Fitting a minibinder to a helical face of mixed chemistry

How can a small protein cover exposed hydrocarbon and aromatic rings while also satisfying the charged groups beside them? That is the problem posed by this mostly helical site on Trafficking protein particle complex subunit 11 domain-containing protein. The binder has 66 residues and meets the site with two helices. Every structure and outcome here is computed, and none comes from measurement.

The target sequence is MKNPMVRKFAFHMILAGHRYSKAGQKKHALRCYCQAMQVYKGKGWSLAEDHINFTIGRQSFTLRQLDNAISAFRHILINDSKQTAAQQGAFLREYLYVYKVSHQFYSQ

The starting binder is MSEEEYEEVKQSFLDGAINFITEKLKGYVKAGNSERPYAEAVDFLEEVSPSSAERLKKIYKEILNQ

The predicted pose of the binder on its target:
């Protein structure tokens, strides 16, 4: 009972977050995504997890919650650790740019 | 949320998710380790939207042919 209910709840929470995001309610959206991530973390849906973490990171950045943004982007990098060294390098450069923007935003 | 609004929000979210997943899979195909993350993404989509799972399968075949 609990596992099927927990999975359905998590997906509905993601959609509620998406609805909040479309309405400009970014704090509510972020809360929904973070709650859903607790269910999806480590369940073997790595690319869906990465998408949710990217959304969390960008919305956290917009809200000046830079620690949350960095943590979300770090999780994506950890999931990418299985790529080749060349691919890891290219992807790392993309995320360092976002990290730099986040750090400058917070420092400014 | 009405059934119509639910499906609109769901499709809007899944469109963004598929775009994100597609770009990641392109990188994994180039790295030669795409099959497990692909299977995981299809498994997720089959649970929430079988039509979106079929979209991703078509996209993946196109990536492999390039």
């Amino acid at each position: 009972m609990k596992n099927p209910m927990v999975r359905k709840f998590a997906f509905h929470m993601i959609l509620a977050g998406h609805r909040y995001s479309k309405a400009g309610q970014k704090k509510h959206a972020l809360r929904c995504y973070c709650q859903a991530m607790q269910v999806y973390k480590g369940k073997g849906w790595s690319l869906a997890e990465d998408h949710i973490n990217f959304t969390i990171g960008r919305q956290s950045f917009t809200l000046r919650q830079l620690d949350n943004a960095i943590s979300a982007f770090r999780h994506i990098l950890i999931n990418d650790s299985k790529q080749t060294a060349a691919q890891q390098g290219a992807f790392l450069r993309e995320y360092l740019y976002v990290y730099k923007v986040s750090h400058q935003f917070y420092s400014q | 949320m009405s059934e119509e609004e639910y499906e609109e929000v769901k499709q809007s979210f899944l469109d963004g998710a598929i775009n994100f997943i597609t770009e990641k899979l392109k990188g994994y195909v180039k790295a030669g380790n795409s099959e497990r993350p692909y299977a995981e993404a299809v498994d997720f989509l089959e649970e929430v939207s079988p039509s979106s799972a079929e979209r991703l399968k078509k996209i993946y075949k196109e990536i492999l042919n390039q």

Each round makes substitutions in the working design, the best binder so far, and is judged against it.

Round 1 changes V to L at position 9, in the first helix, and A to T at position 41, in the second. V9 rests against target L15, H18 and R19, while A41 grazes target L47. Should this variant bind worse than the starting design?

No, it is predicted to bind better, and it becomes the working design. Both new residues keep the old partners, and binder E5 loses its salt bridge to target R19. The longer leucine may fill its space more fully, but the contacts do not explain the gain or assign it to either substitution.

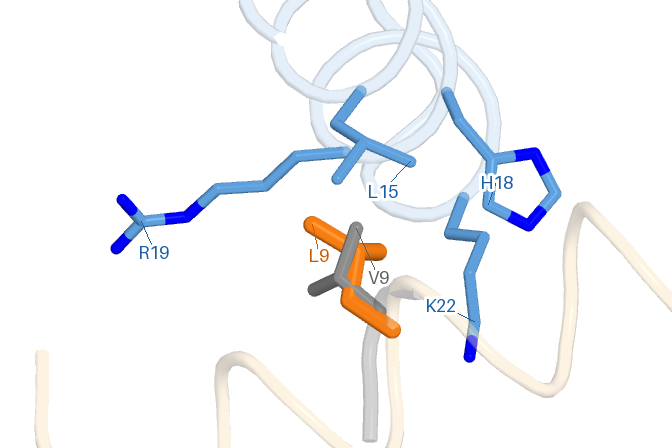
V to L at position 9 near target L15, H18, R19 and K22, with the old side chain gray, the new one orange and target residues blue. Dashes in these pictures mark polar contacts in a single prediction; the description keeps to bonds found in a majority of the models.

Round 2 changes E to Y at position 23, in the first helix, where E23 has a backbone hydrogen bond with target Q87. Is the modelled binder better, worse or equivalent?

It is about equivalent, so E23 stays. The tyrosine keeps that bond and leans on target Q87 and F91, while binder L25 loses touch with target L47. The gain and loss may cancel.

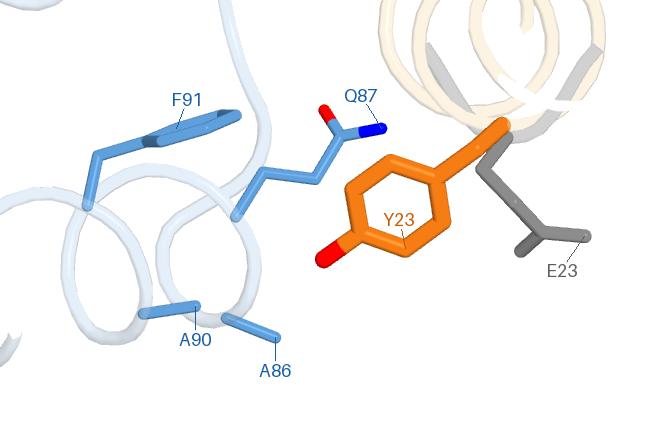
E to Y at position 23, with target A86, Q87, A90 and F91.

Round 3 changes L to V at position 14, a first-helix residue lying against target F11. What is the net effect on predicted binding?

It is a net loss, and L14 stays. Valine hardly reaches the ring, and binder K30 parts from target T84. The shorter side chain probably leaves F11 less well covered.

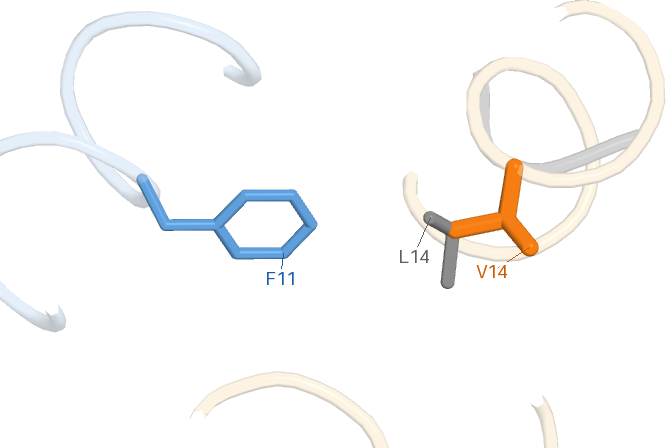
L to V at position 14, beside target F11.

Round 4 changes A to G at position 17 and D to I at position 43. In the first helix A17 touches target H51, and in the second D43 brushes target R7. What binding outcome is expected?

A large reduction is expected, with no dependable placement of the binder, and the pair is dropped. Glycine removes a methyl group and tends to loosen helices, while isoleucine replaces an acid near a positive charge. Either could be responsible.

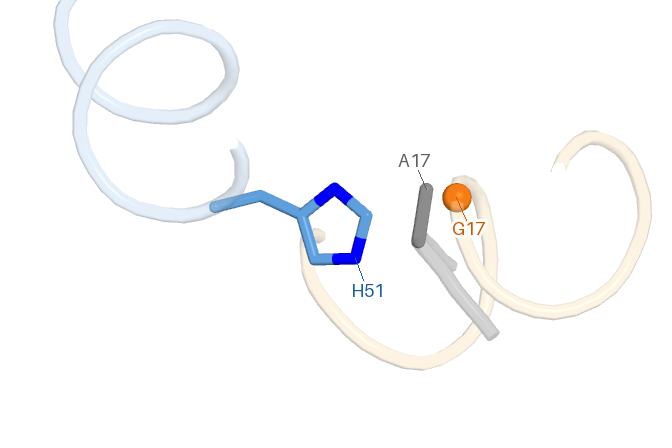
A to G at position 17 near target H51, with the variant laid onto the earlier design's pose.

Round 5 changes L to H at position 9 and N to P at position 33. L9 contacts target L15, H18 and R19, and N33, in the loop between the helices, just reaches target K82. Does predicted binding rise?

No, it falls steeply, and both are discarded. The complex is too uncertain to show new contacts. Histidine may be too polar for the leucine's place, or proline may constrain the loop awkwardly.

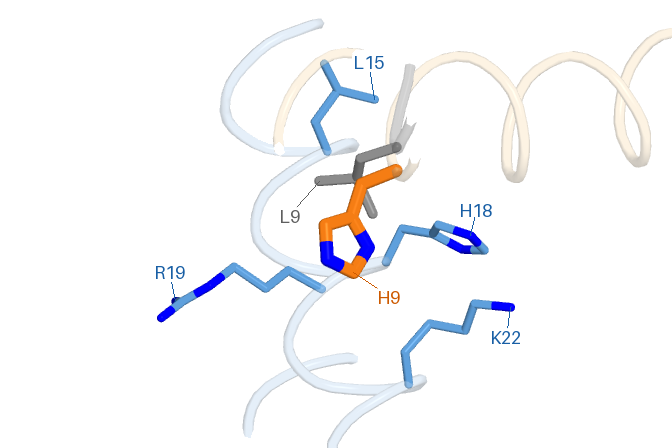
L to H at position 9, with target L15, H18, R19 and K22.

Round 6 changes L to R at position 9 and F to I at position 20. L9 lies against target L15, H18 and R19, and F20, further along the same helix, meets target D50, H51, F54 and F91. Should we expect weaker binding?

Yes, the prediction is much weaker, with no trustworthy binding arrangement, so neither is kept. Arginine could repel target R19, and isoleucine lacks the flat ring that sat among the target's aromatic groups. This round cannot separate the two effects.

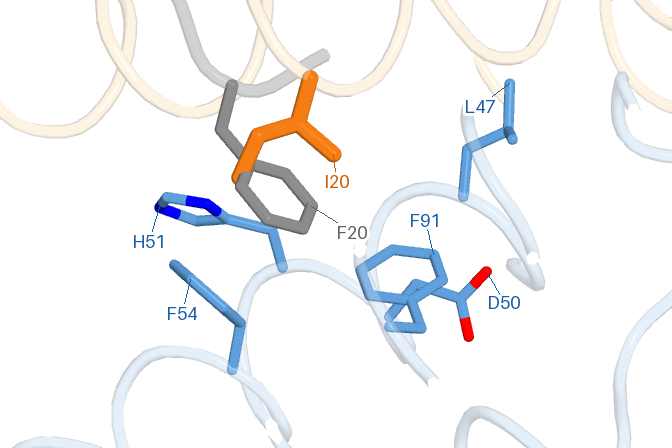
F to I at position 20, with target L47, D50, H51, F54 and F91.

Round 7 changes L to A at position 14 and T to K at position 41. L14 covers part of target F11, and T41 skims target L47. Is this a better, worse or equivalent binder in the prediction?

It is far worse, its position on the target is unresolved, and it is set aside. Shortening position 14 again goes with a loss, as it did with valine, although a long, charged lysine beside target L47 may also contribute.

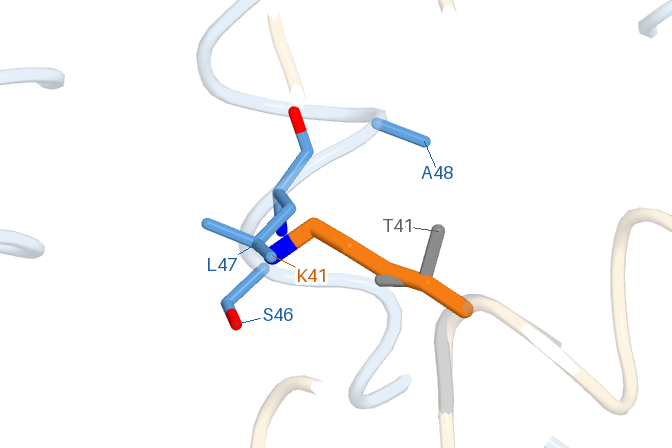
T to K at position 41 near target S46, L47 and A48, with the variant laid onto the earlier design's pose.

Round 8 changes F to A at position 44 and V to N at position 48, both in the second helix. Binder F44 contacts target R7, Y40 and A48, while binder V48 contacts target F11. What is the net effect on computed binding?

It is a large net loss, with no reliable complex, and the working design stands. Removing a ring and making its neighbour polar probably strips this helix of useful nonpolar surface, though the share of each is unknown.

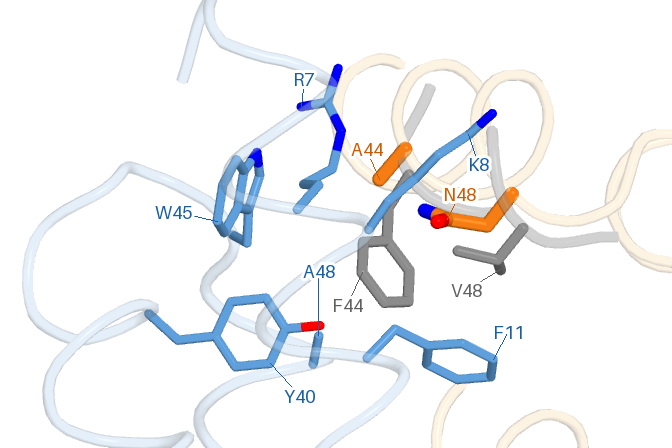
F to A at position 44 and V to N at position 48 near target R7, F11, Y40, W45 and A48, with the variant laid onto the earlier design's pose.

Round 9 changes K to R at position 24 and E to Q at position 40. From the first helix, K24 forms salt bridges with target D50 and D80 and lies along target L47, D50, Q83 and F91. From the second, E40 hydrogen-bonds to target S46. What is the predicted outcome for binding?

It is an improvement, and both substitutions enter the working design. R24 keeps the salt bridges, and Q40 touches target S46 without the hydrogen bond. Binder T41 now settles against target L47 and hydrogen-bonds to its backbone. Arginine's broad charged group may span the two aspartates better, or losing the glutamate may let the second helix sit closer. Neither is tested alone.

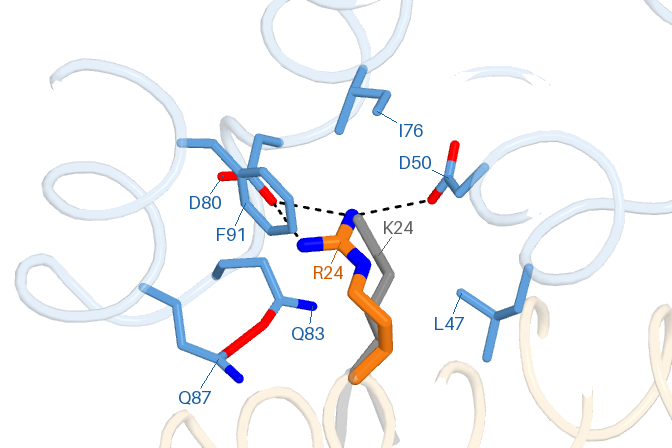
K to R at position 24, with target L47, D50, D80, Q83 and F91.

Round 10 changes F to L at position 20, where the ring sits among target D50, H51, F54 and F91. Does modelled binding rise?

No, it falls sharply, leaving no credible binding mode, and F20 stays. This substitution acts alone, and leucine is still hydrophobic, so the site probably needs the ring's size and flat shape. That also fits the loss in the variant carrying isoleucine here.

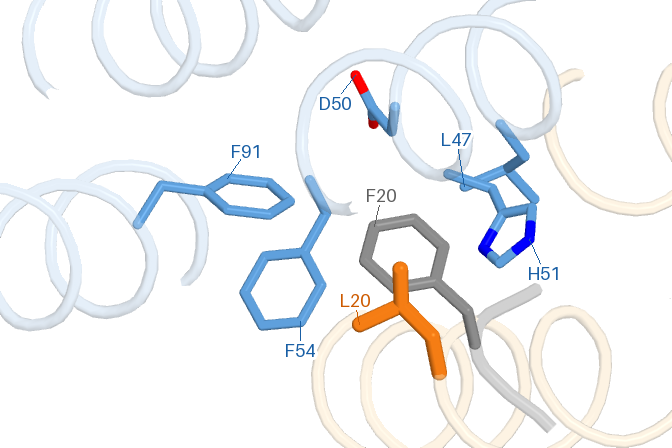
F to L at position 20, with target L47, D50, H51, F54 and F91.

Round 11 changes L to A at position 14 and F to V at position 20. L14 touches target F11, and F20 touches target D50, H51, F54 and F91. Is the variant likely to bind worse than the working design?

Yes, it is predicted to bind far worse and is dropped. Its placement is too doubtful to read contacts from. Each position has already suffered when made smaller on its own, so both substitutions may contribute.

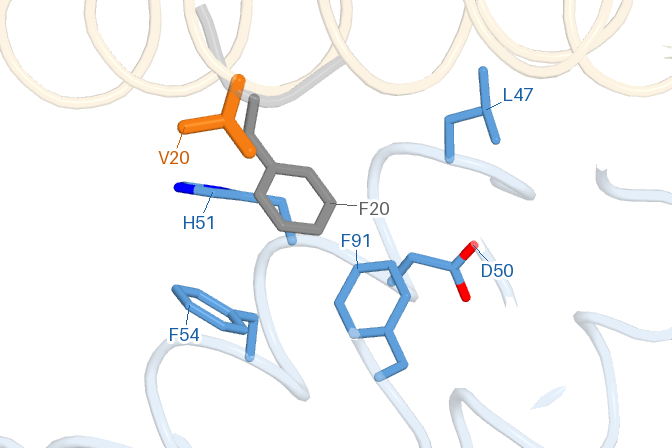
F to V at position 20 near target D50, H51, F54 and F91, with the variant laid onto the earlier design's pose.

Round 12 changes K to F at position 10, in the first helix, where the lysine runs along target F11 and L15. Does the prediction come out better, worse or equivalent?

It comes out much worse, without a convincing complex, and K10 stays. Nonpolar neighbours do not guarantee room for a ring. Lysine's slim, flexible chain may fit where phenylalanine cannot, or its charge may matter.

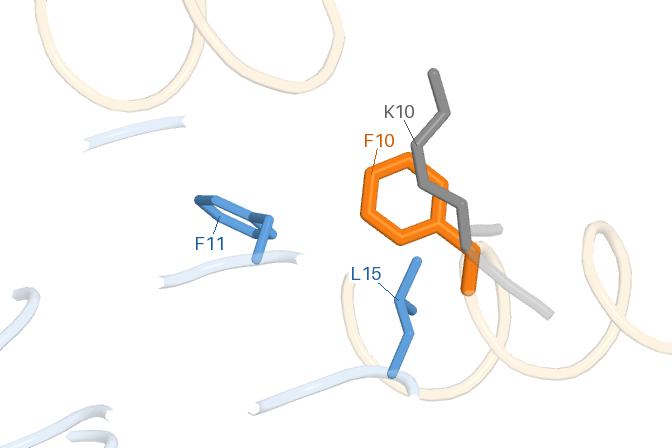
K to F at position 10, beside target F11 and L15.

Round 13 changes L to I at position 25 and Y to L at position 28, late in the first helix. Both old residues touch target L47, and Y28 also touches target Q83. What net effect on binding is expected?

Essentially none is expected, so the working design is unchanged. Both new residues still reach target L47, and L28 trades target Q83 for K82. This end of the helix seems to accept some variety in nonpolar shape.

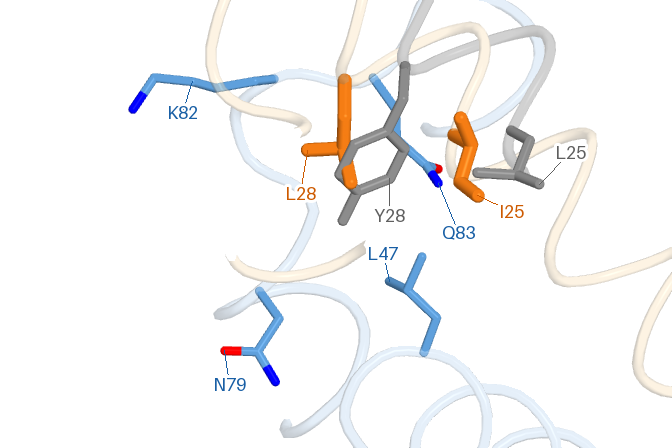
L to I at position 25 and Y to L at position 28, with target L47, N79, K82 and Q83.

Round 14 changes I to Y at position 21, a first-helix residue whose target partner is L47. What is the computed binding outcome?

It is an improvement, and Y21 joins the working design. The tyrosine keeps target L47 and extends to target A48 and H51, while binder Y28 and A31 gain contact with target Q87. The larger ring probably fills space that isoleucine left open.

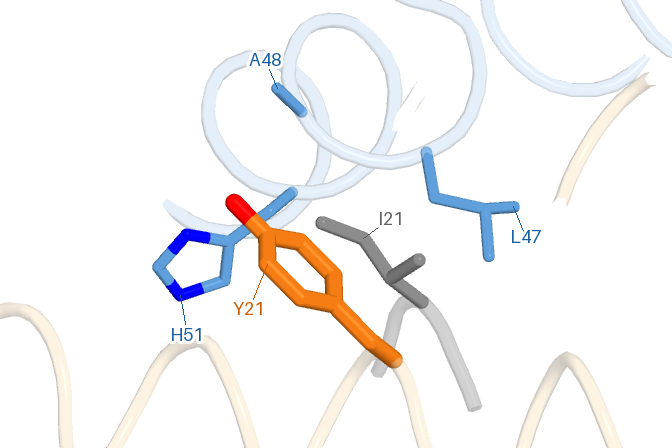
I to Y at position 21, with target L47, A48 and H51.

Round 15 changes P to H at position 37 and F to Q at position 44, in the second helix. P37 rests on target L47, and F44 now lies against target F11, W45 and A48. Does predicted binding rise?

No, it drops a long way, and neither is kept. The binder shifts, leaving H37 in faint contact with target S46. Q44 still touches target W45 and hydrogen-bonds to the backbone of target G44 and S46. Binder A17 and L45 reach target L47, but Y21 loses target A48 and H51. The new bonds apparently cannot replace the lost nonpolar fit. Both variants lacking F44 fare badly, though each carries another substitution.

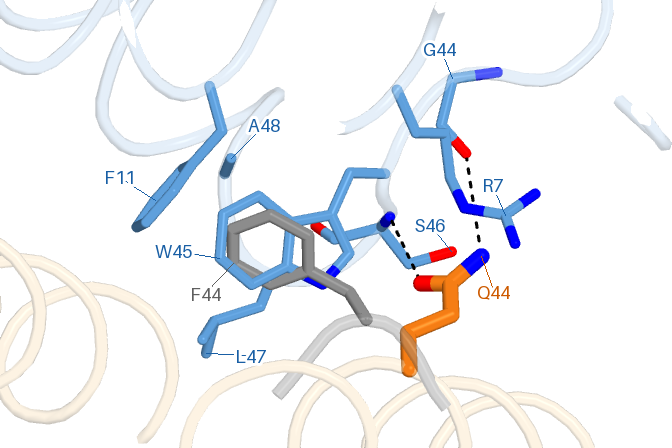
F to Q at position 44, with target F11, G44, W45, S46 and A48.

Round 16 changes L to V at position 9 and L to F at position 25. L9 contacts target L15, H18 and R19, and L25 contacts target L47. Should this variant bind worse than the working design?

Yes, it is predicted to be worse, and both leucines stay. The new residues keep the same partners. The salt bridge from binder E5 to target R19 returns, and binder Q40 and D43 hydrogen-bond to target S46 and W45 respectively. However, binder Y21 loses target H51 and binder P37 loses target L47. The bulkier F25 may displace its neighbours, or valine may underfill position 9.

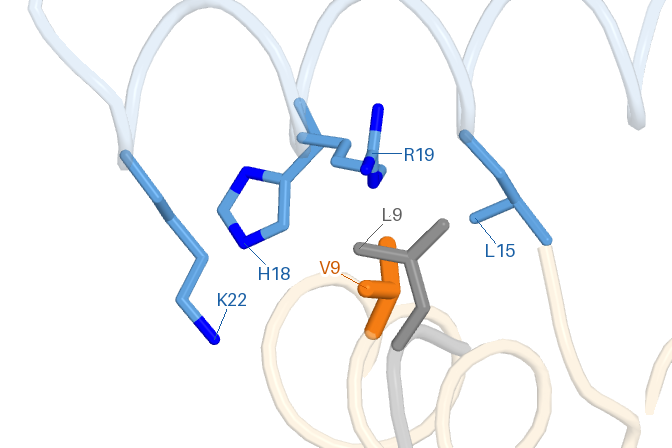
L to V at position 9, with target L15, H18, R19 and K22.

Round 17 changes K to A at position 10, where the lysine lies along target F11 and L15. Is the modelled binder better, worse or equivalent?

It is far worse, so K10 stays. Alanine touches only target F11, and the binder shifts. Among other rearrangements, binder Y6 loses its hydrogen bond to target H12 and binder F13 leaves target L15. Since both a ring and a methyl group do poorly here, lysine probably supplies the needed length and flexibility, its charge, or both.

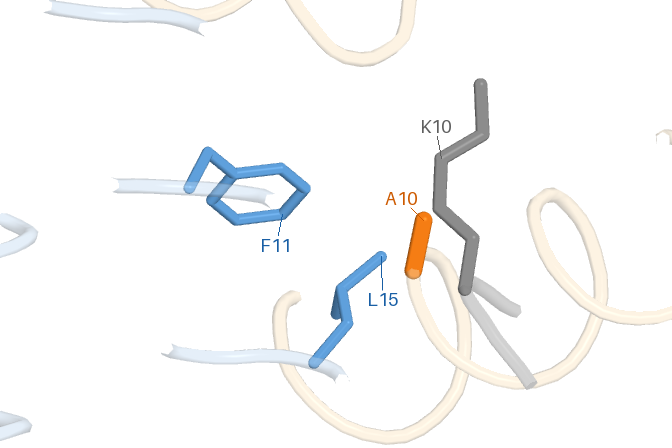
K to A at position 10, beside target F11 and L15.

The best design overall is the one from round 14, carrying L9, Y21, R24, Q40 and T41. It is predicted to bind far better than the starting design, with a confidently modelled interface.

Its sequence is MSEEEYEELKQSFLDGAINFYTERLKGYVKAGNSERPYAQTVDFLEEVSPSSAERLKKIYKEILNQ

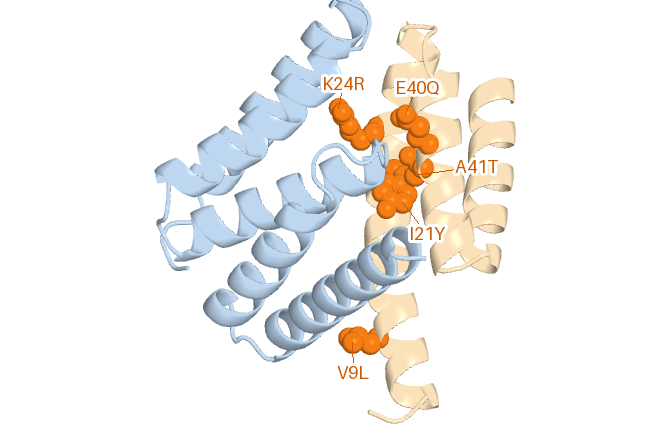
The whole final complex, with the target pale blue, the binder pale orange and the side chains that differ from the start as orange spheres.

What, then, does this target want? Around target F11 and L15, the predictions favor side chains with enough reach: lysine at binder position 10, leucine at 14 and, on evidence from paired substitutions, leucine at 9. Binder F13 also makes broad contact here, though it is never varied. Around target H51 they favor aromatic rings, with phenylalanine at 20 reaching target F54 and tyrosine at 21 reaching target L47 and A48. Target D50 and D80 suit a positive charge at 24, and the arginine there is favored together with Q40. On the second helix, paired substitutions support keeping F44 and V48 nonpolar against target F11 and its surroundings, with T41 at the backbone of target L47.

Positions 23, 25 and 28 allow some variation. The predictions argue against replacing F20 with an aliphatic residue, shortening L14, putting a ring or an alanine at 10, and giving up close nonpolar fit for extra hydrogen bonds.